Fitting an antibody to an acidic helical surface of EthD

This site on EthD, the ethyl tert-butyl ether degradation protein from Alicyclobacillus, mixes acidic side chains with small nonpolar patches along a mostly helical surface. Covering nonpolar atoms is generally favorable, but stripping water from neighboring carboxylates is costly, and a binder has to manage both at once.

The target sequence: MVKMVALFQRPENLPEFLAHYEEVHLPLVRQMPGLRKLELHRMYDARGGEANPFLMAEMYFDSRESLLESMKSPEGRAGGKDLQGFASGLVQIMLADVETEEF

The starting antibody Fv: VH: EVQLVQSGAEVKKPGASVKVSCKASGYTSTNLLMHWVRQAPGQGLEWIGGILPDYGLPFYRRKFQGRVTMTADTSTSTVYMELSSLRSEDTAVYYCARGTSETPTAFAYWGQGTLVTVSS VL: DVQVTQSPSSLSASVGDRVTITCRSSQSVYKIFGKPALSWYLHKPGKAPQLLIYEASTRLSGVPDRFSGSGSGTDFTLTISSLQPEDFATYYCQQKHKIKWTFGQGTKVEIK

This is the structural model for those sequences.
Amino acid sequence: MVKMVALFQRPENLPEFLAHYEEVHLPLVRQMPGLRKLELHRMYDARGGEANPFLMAEMYFDSRESLLESMKSPEGRAGGKDLQGFASGLVQIMLADVETEEF
Amino acid sequence: EVQLVQSGAEVKKPGASVKVSCKASGYTSTNLLMHWVRQAPGQGLEWIGGILPDYGLPFYRRKFQGRVTMTADTSTSTVYMELSSLRSEDTAVYYCARGTSETPTAFAYWGQGTLVTVSS
Amino acid sequence: DVQVTQSPSSLSASVGDRVTITCRSSQSVYKIFGKPALSWYLHKPGKAPQLLIYEASTRLSGVPDRFSGSGSGTDFTLTISSLQPEDFATYYCQQKHKIKWTFGQGTKVEIK
């Protein structure tokens, strides 16, 4: 199991950013082939205040190969292009291998 | 001032297809979905699907999957909904609708509606 | 699939009455981005539907104060505090869950 992680810095116009994210960007993400799970995190500081990064998205895939093929797909490229439009300079993208332990 | 103007009423036979247009005017297009909703006589409102016009990416209610096609022409600010293999129960008023940046999950703007009648 | 159920299906009322319509969803409305994606519409024959309330409780600009929305999770309410002659119509709630929108079956408000 691997995942793509998107960390978002707080934008100047948060309502406009979130409207686009939820209503335009997430529909594109949801069409990515091989996507198994989507987790969305609205973050806050450990002391209860505002956080920056303020938003984290985690997109899970079965394998590194599946994730890379999804990114190259028309749907994945549309998602990447959209991200460059509304979140330019605000987003960091990382990939991670996933190891889970339940208690 | 935003307006959504739809194409005129249609009369079709069972098995045919219909293509309804919806043209937006009055402001720069946002990237929000343009939605299609219908109301059959004596029935409630029913969401059919929507399209992200700038991406040409449609999303359909499962009930309509395989019979509906939504497309967009961004050069004319127009979206289209085509419904194929028409049946008498497809007789309805068809609306296009959309939100705004302030109401992104709600339908603040509606077209005037297009009556589609399916009869033999 | 999300099921959205309104209650009652119809009601009879007089001008000046307080009217309450409920909307129940089979799944909780997604709200990580603040307010629930639940909306209320007024619909009259021969006209397009009209948005009244969005995000469960926010009135659209120009909608009279007598309309109010409340609720969270799976249960939502539209209240008309003092019914006016122009308020006799069919009312719909609408939920968004991910990329799917679902209307309730409608509530017809008729003159008594």

Every structure and outcome described here was computed, and none was measured. Numbering runs sequentially along each chain. Antibody residues carry the prefix VH or VL, and residues without a prefix belong to the target.

In the starting model, CDR-H2 covered V24, P27, L28 and Q31 and reached D82. VL F33 lay against a patch including L18 and Y21, while VL K96 formed salt bridges with E22 and E23. This design was the first running best, and each mutant was built from, and compared with, the running best of its moment.

Mutant 1 combined VH L57D (CDR-H2), VH P104L (CDR-H3) and VL Y30I (CDR-L1). Predicted affinity fell sharply. VH L57 had rested on L28 and Q31, and VH P104 on A19, while VL Y30 had grazed L40. The mutant could not be placed reliably, so its contacts were unknown. A carboxylate beside L28 was a plausible liability, but blame could not be divided among the substitutions.

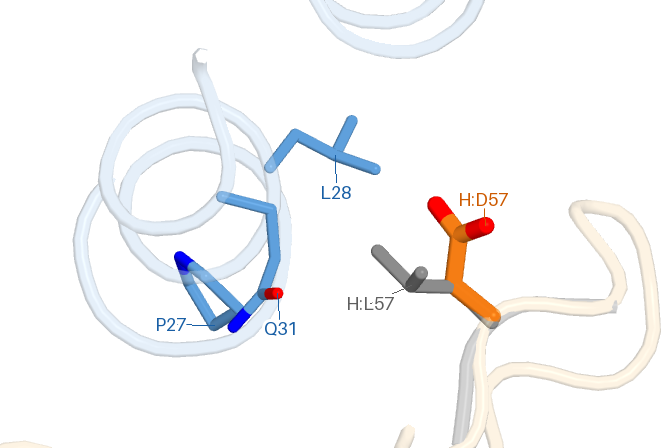
VH L57D is overlaid on the earlier pose near P27, L28 and Q31, with the old side chain gray, the new one orange and target residues blue. Here and below, any dashes link polar atoms that lie close in one sampled model; only those that persist from model to model count as bonds in the text.

Mutant 2 carried VH L52I and VH Y55R in CDR-H2, with VL K98R in CDR-L3. It came out far behind in the prediction. VH L52 had covered V24 and L28, VH Y55 had touched L28 and A78 while hydrogen bonding to D82, and VL K98 had brushed R30. No dependable pose emerged. Although arginine could in principle pair with D82, it may have been a poor replacement for a ring against nonpolar neighbors.

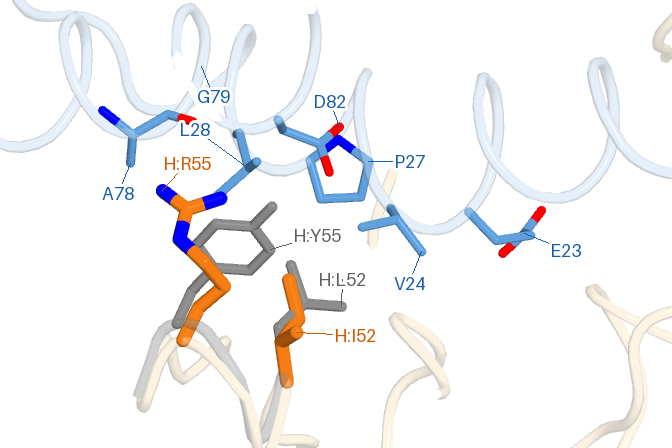
VH Y55R and VH L52I are overlaid on the earlier pose near V24, L28, A78 and D82.

Mutant 3 paired VH S101V (CDR-H3) with VL I32V (CDR-L1). Predicted affinity rose, and both were carried forward. Where serine had only grazed A19, VH V101 contacted P15, E16 and A19, suggesting a use for its extra nonpolar surface. VL residue 32 left L40, H41 and R42 for E22. Hydrogen bonds also appeared from VH S29 to E16 and VL Y30 to R30, while some packing elsewhere lapsed, so the gain may have reflected a broader rearrangement.

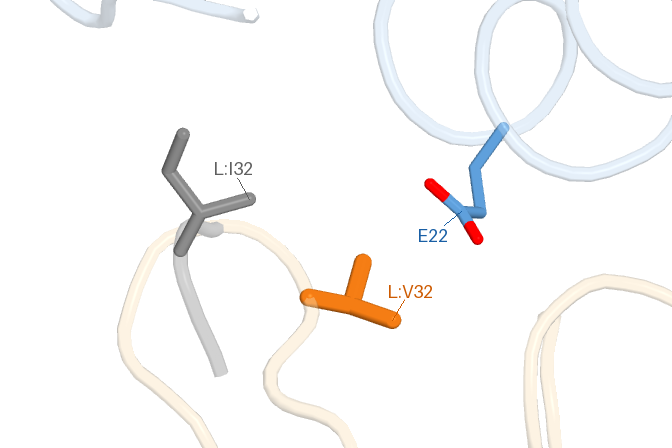
VL I32V is shown beside E22, with the old binder overlaid on the new pose.

Mutant 4 introduced VH L52K, VH V101M and, in CDR-L3, VL W101N. Together they were predicted to destabilize the complex greatly. Methionine kept valine's partners, but VH K52 exchanged L28 for H20, and VL N101 lost tryptophan's contact with E23. The pose shifted, taking VH Y55 off L28 and A78. Uncovering this nonpolar patch probably contributed.

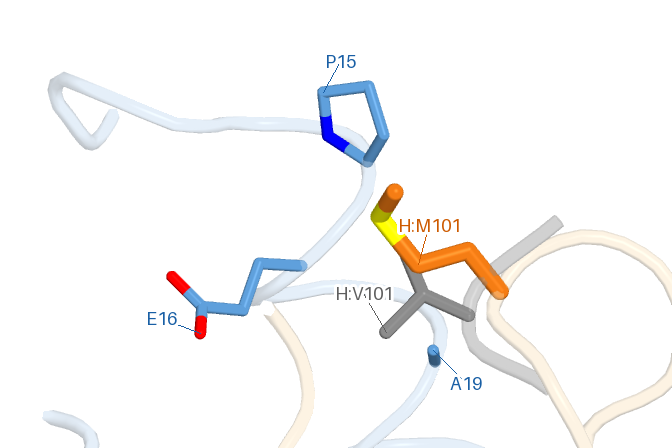
VH V101M is shown with P15, E16 and A19.

Mutant 5 made the single substitution VH V101I. Predicted affinity was essentially unchanged, and valine stayed. Both side chains met P15, E16 and A19, so the extra carbon apparently found little more to cover.

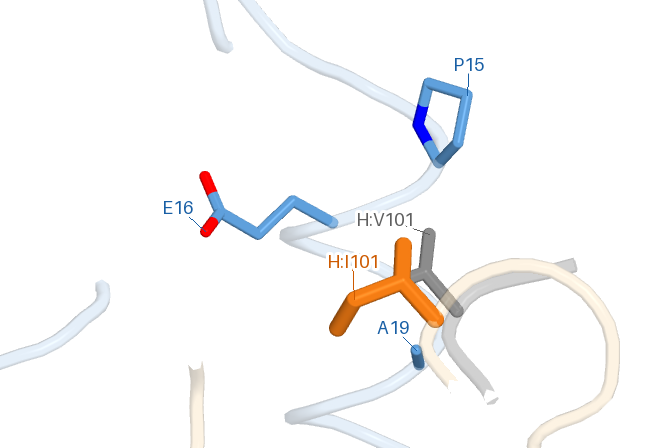
VH V101I appears beside P15, E16 and A19.

Mutant 6 brought together VH P104N and the CDR-L1 substitutions VL V32H and VL F33Y. The set was expected to reduce affinity severely. Previously, VH P104 had met A19, VL V32 had met E22, and VL F33 had nestled among L18, Y21, R42 and L55. All three replacements added polar groups at packing positions, a possible cost, but the new pose was too uncertain to check this.

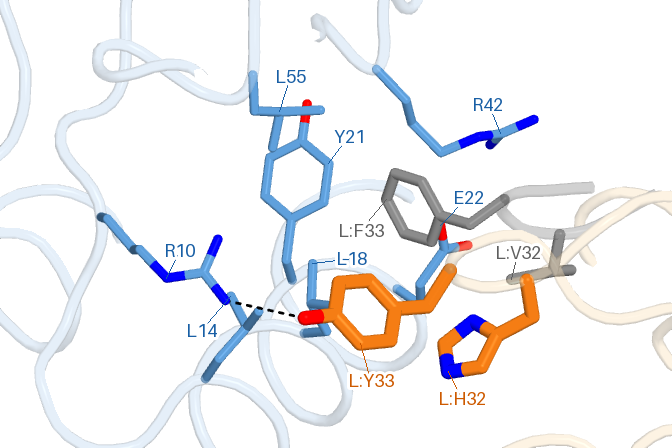
VL F33Y and VL V32H are shown near L18, Y21, E22, R42 and L55.

Mutant 7 contained only VL W101R. Predicted affinity rose substantially, making this the running best. Tryptophan had simply leaned on E23, whereas arginine formed a salt bridge with it. A second positive partner, alongside VL K96, probably helped offset the cost of burying that carboxylate. VH L33 also gained contact with E23, although VL F33 lost R42 and L55.

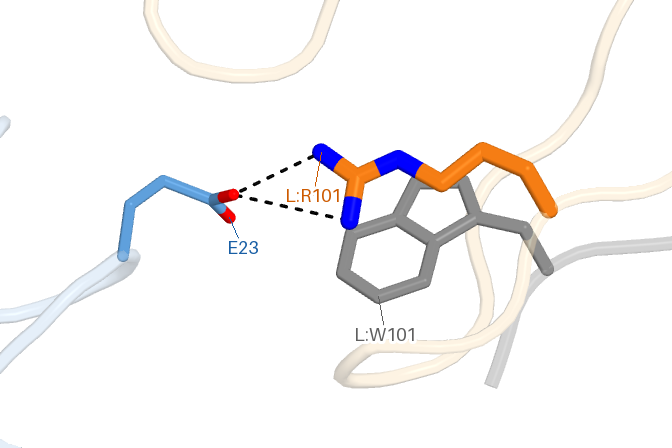
VL W101R is shown with E23.

Mutant 8 combined VH Y55V, VL V32Y and VL K98T, and came out behind in the prediction. VH V55 scarcely reached L28 and had no hydrogen bond to D82. VL Y32 gained hydrogen bonds to the backbone of L18 and A19, and VL T98 kept contact with R30, but VL Y30 lost its bond to R30. The losses seemingly outweighed the new bonds.

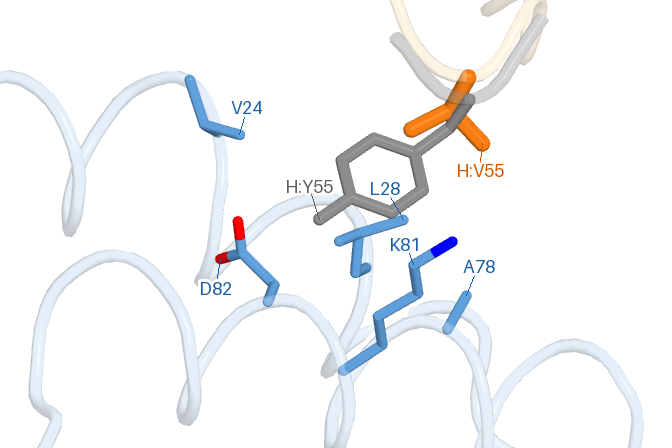
VH Y55V appears near L28, A78 and D82.

Mutant 9 altered CDR-H2 with VH L52V, VH Y55G and VH F59Y. Predicted affinity fell steeply. Valine kept V24 but missed L28, glycine made no lasting contact, and the new tyrosine kept P27 but lost Q31. VH L57 picked up L28, yet shortening two side chains likely left this patch poorly covered and D82 without its partner.

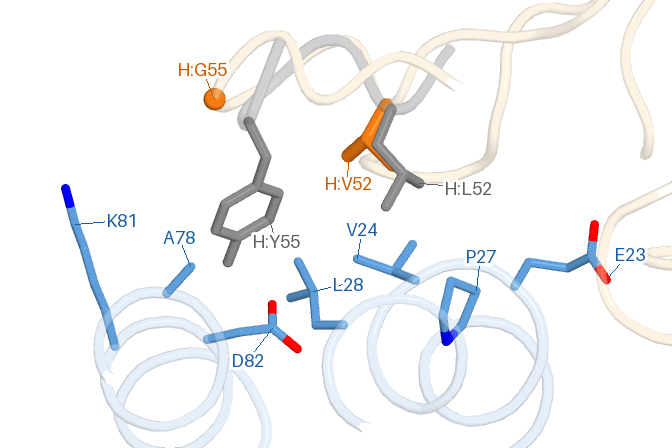
VH Y55G and VH L52V are shown near V24, L28, A78 and D82.

Mutant 10 paired VH L32F (CDR-H1) with VL K96A (CDR-L3). The pair was predicted to destabilize the complex strongly. Phenylalanine turned glancing contacts into packing against A19, E23 and V24, but alanine removed the salt bridges to E22 and E23. Lost charge pairing was the likelier cause, though neither substitution was tried alone.

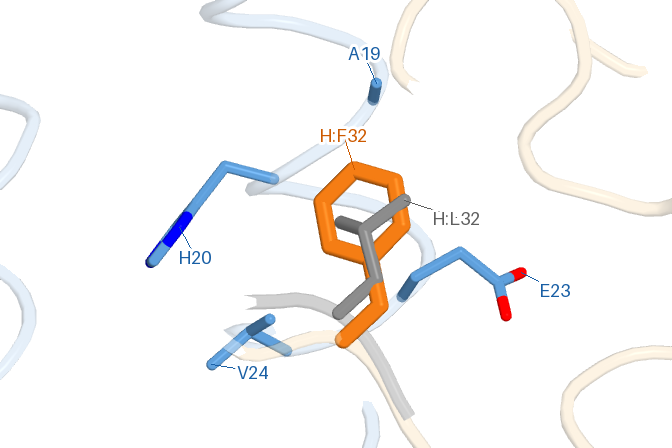
VH L32F is shown with A19, H20, E23 and V24.

Mutant 11 carried VH V101T and, in CDR-L3, VL I99T. It came out about level in the prediction and was not kept. VH T101 touched E16 and A19, where valine had by then touched P15 and E16. VL T99 only skimmed P27 and R30, whereas isoleucine had rested on P27. Small polar side chains appeared tolerable here, at least together.

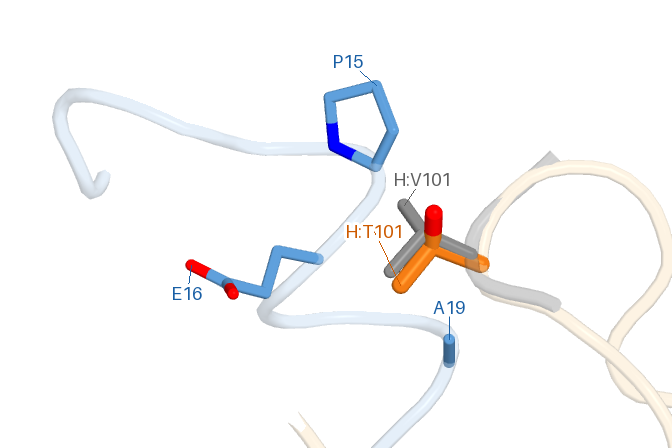
VH V101T appears beside P15, E16 and A19.

Mutant 12 changed CDR-H1 with VH S29F and VH L33A. A large fall in predicted affinity followed. Serine had lightly touched E16, and phenylalanine found no stable partner. Alanine hardly reached E23, which leucine had covered. VH L52 also lost L28 and VH F59 lost P27, suggesting that the disturbance spread to CDR-H2.

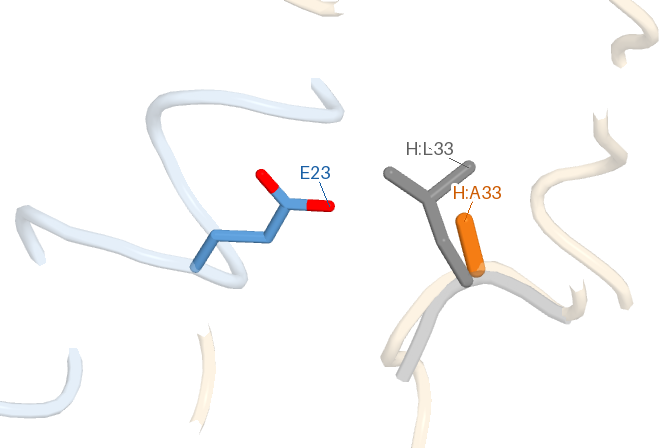
VH L33A is shown beside E23, with the old binder overlaid on the new pose.

Mutant 13 had one substitution, VL I99L, which was expected to reduce affinity. Both isomers lay against P27, and VL F33 even regained L55. The contacts did not explain this result.

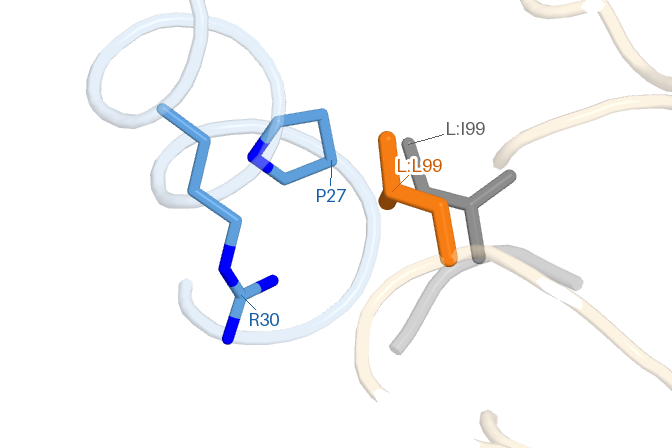
VL I99L is shown with P27 and R30.

Mutant 14 joined VH L33P and VH H35N in CDR-H1 with VH Y55H. It came out ahead in the prediction and became the running best. Proline retained contact with E23, while asparagine gave up a marginal one. VH H55 lost A78 but preserved both the L28 contact and the D82 hydrogen bond, as suits a polar ring. New packing of VH L32 on A19 and VL Y30 on E22 may have helped, though the credit belonged to the set.

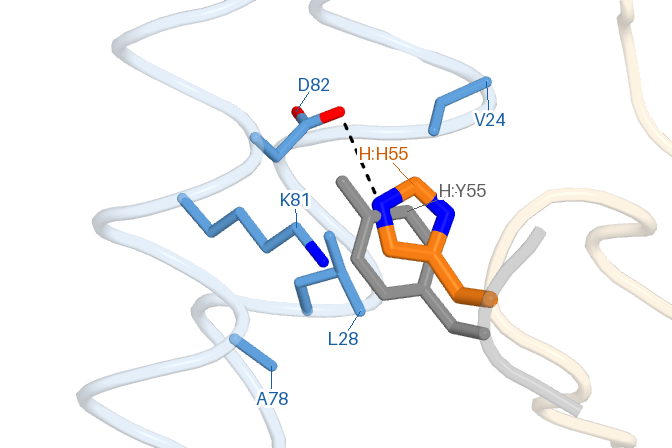
VH Y55H appears near L28, A78 and D82.

Mutant 15 introduced VL V32R alone, and predicted affinity fell. Arginine kept valine's contact with E22 and added a salt bridge, but VL Y30 lost its packing on E22 and its hydrogen bonds to E22 and R30. With VL K96 already pairing that glutamate, the new charge may have offered less than it displaced.

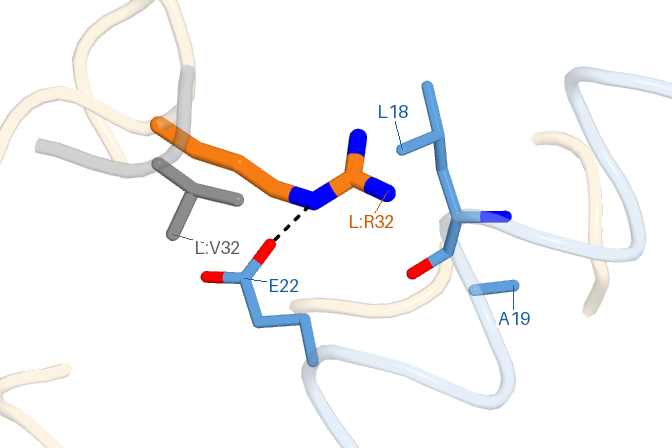
VL V32R is shown with L18, A19 and E22.

Mutant 16 made the substitution VH S29R. Predicted affinity held roughly steady, and serine was retained. Arginine only brushed N13 and E16, and the hydrogen bonds from VH S29 and VH T30 to E16 disappeared, which suggested that they contributed little on balance.

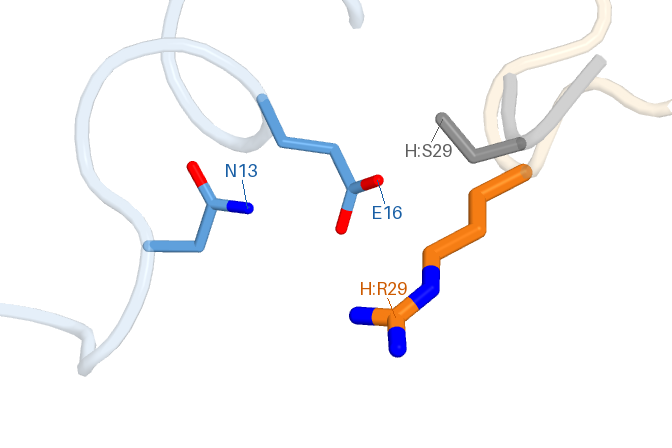
VH S29R appears beside N13 and E16.

The best design overall was mutant 14, which came out far ahead of the start in the prediction, with a confidently modelled interface. It carried VH L33P, VH H35N, VH Y55H, VH S101V, VL I32V and VL W101R.

Its sequence: VH: EVQLVQSGAEVKKPGASVKVSCKASGYTSTNLPMNWVRQAPGQGLEWIGGILPDHGLPFYRRKFQGRVTMTADTSTSTVYMELSSLRSEDTAVYYCARGTVETPTAFAYWGQGTLVTVSS VL: DVQVTQSPSSLSASVGDRVTITCRSSQSVYKVFGKPALSWYLHKPGKAPQLLIYEASTRLSGVPDRFSGSGSGTDFTLTISSLQPEDFATYYCQQKHKIKRTFGQGTKVEIK

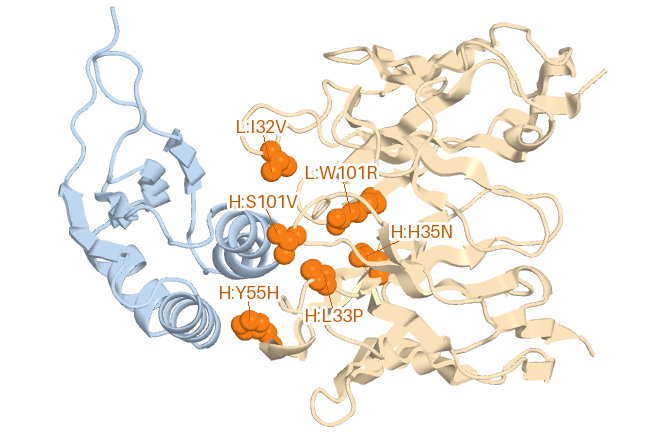
The final complex is shown with the target pale blue, the binder pale orange and the side chains that differ from the start as orange spheres.

Against this target, the predictions favored well-placed positive charge at E22 and E23, supplied by VL K96 and VL R101. That arginine gave the only gain traced to a single substitution. They also favored nonpolar cover for V24 and L28 from VH L52, and a ring at VH 55 able to touch L28 while hydrogen bonding to D82. VH P104 and VL F33 added nonpolar packing, and a beta-branched side chain suited VH 101.

The predictions disfavored mutants that shortened the CDR-H2 side chains or made them charged, removed VL K96, or trimmed VH 33 to alanine, although all that evidence came from combined substitutions. Single substitutions argued against leucine at VL 99 and arginine at VL 32, where a compact valine that left neighboring hydrogen bonds intact was preferred to an extra salt bridge.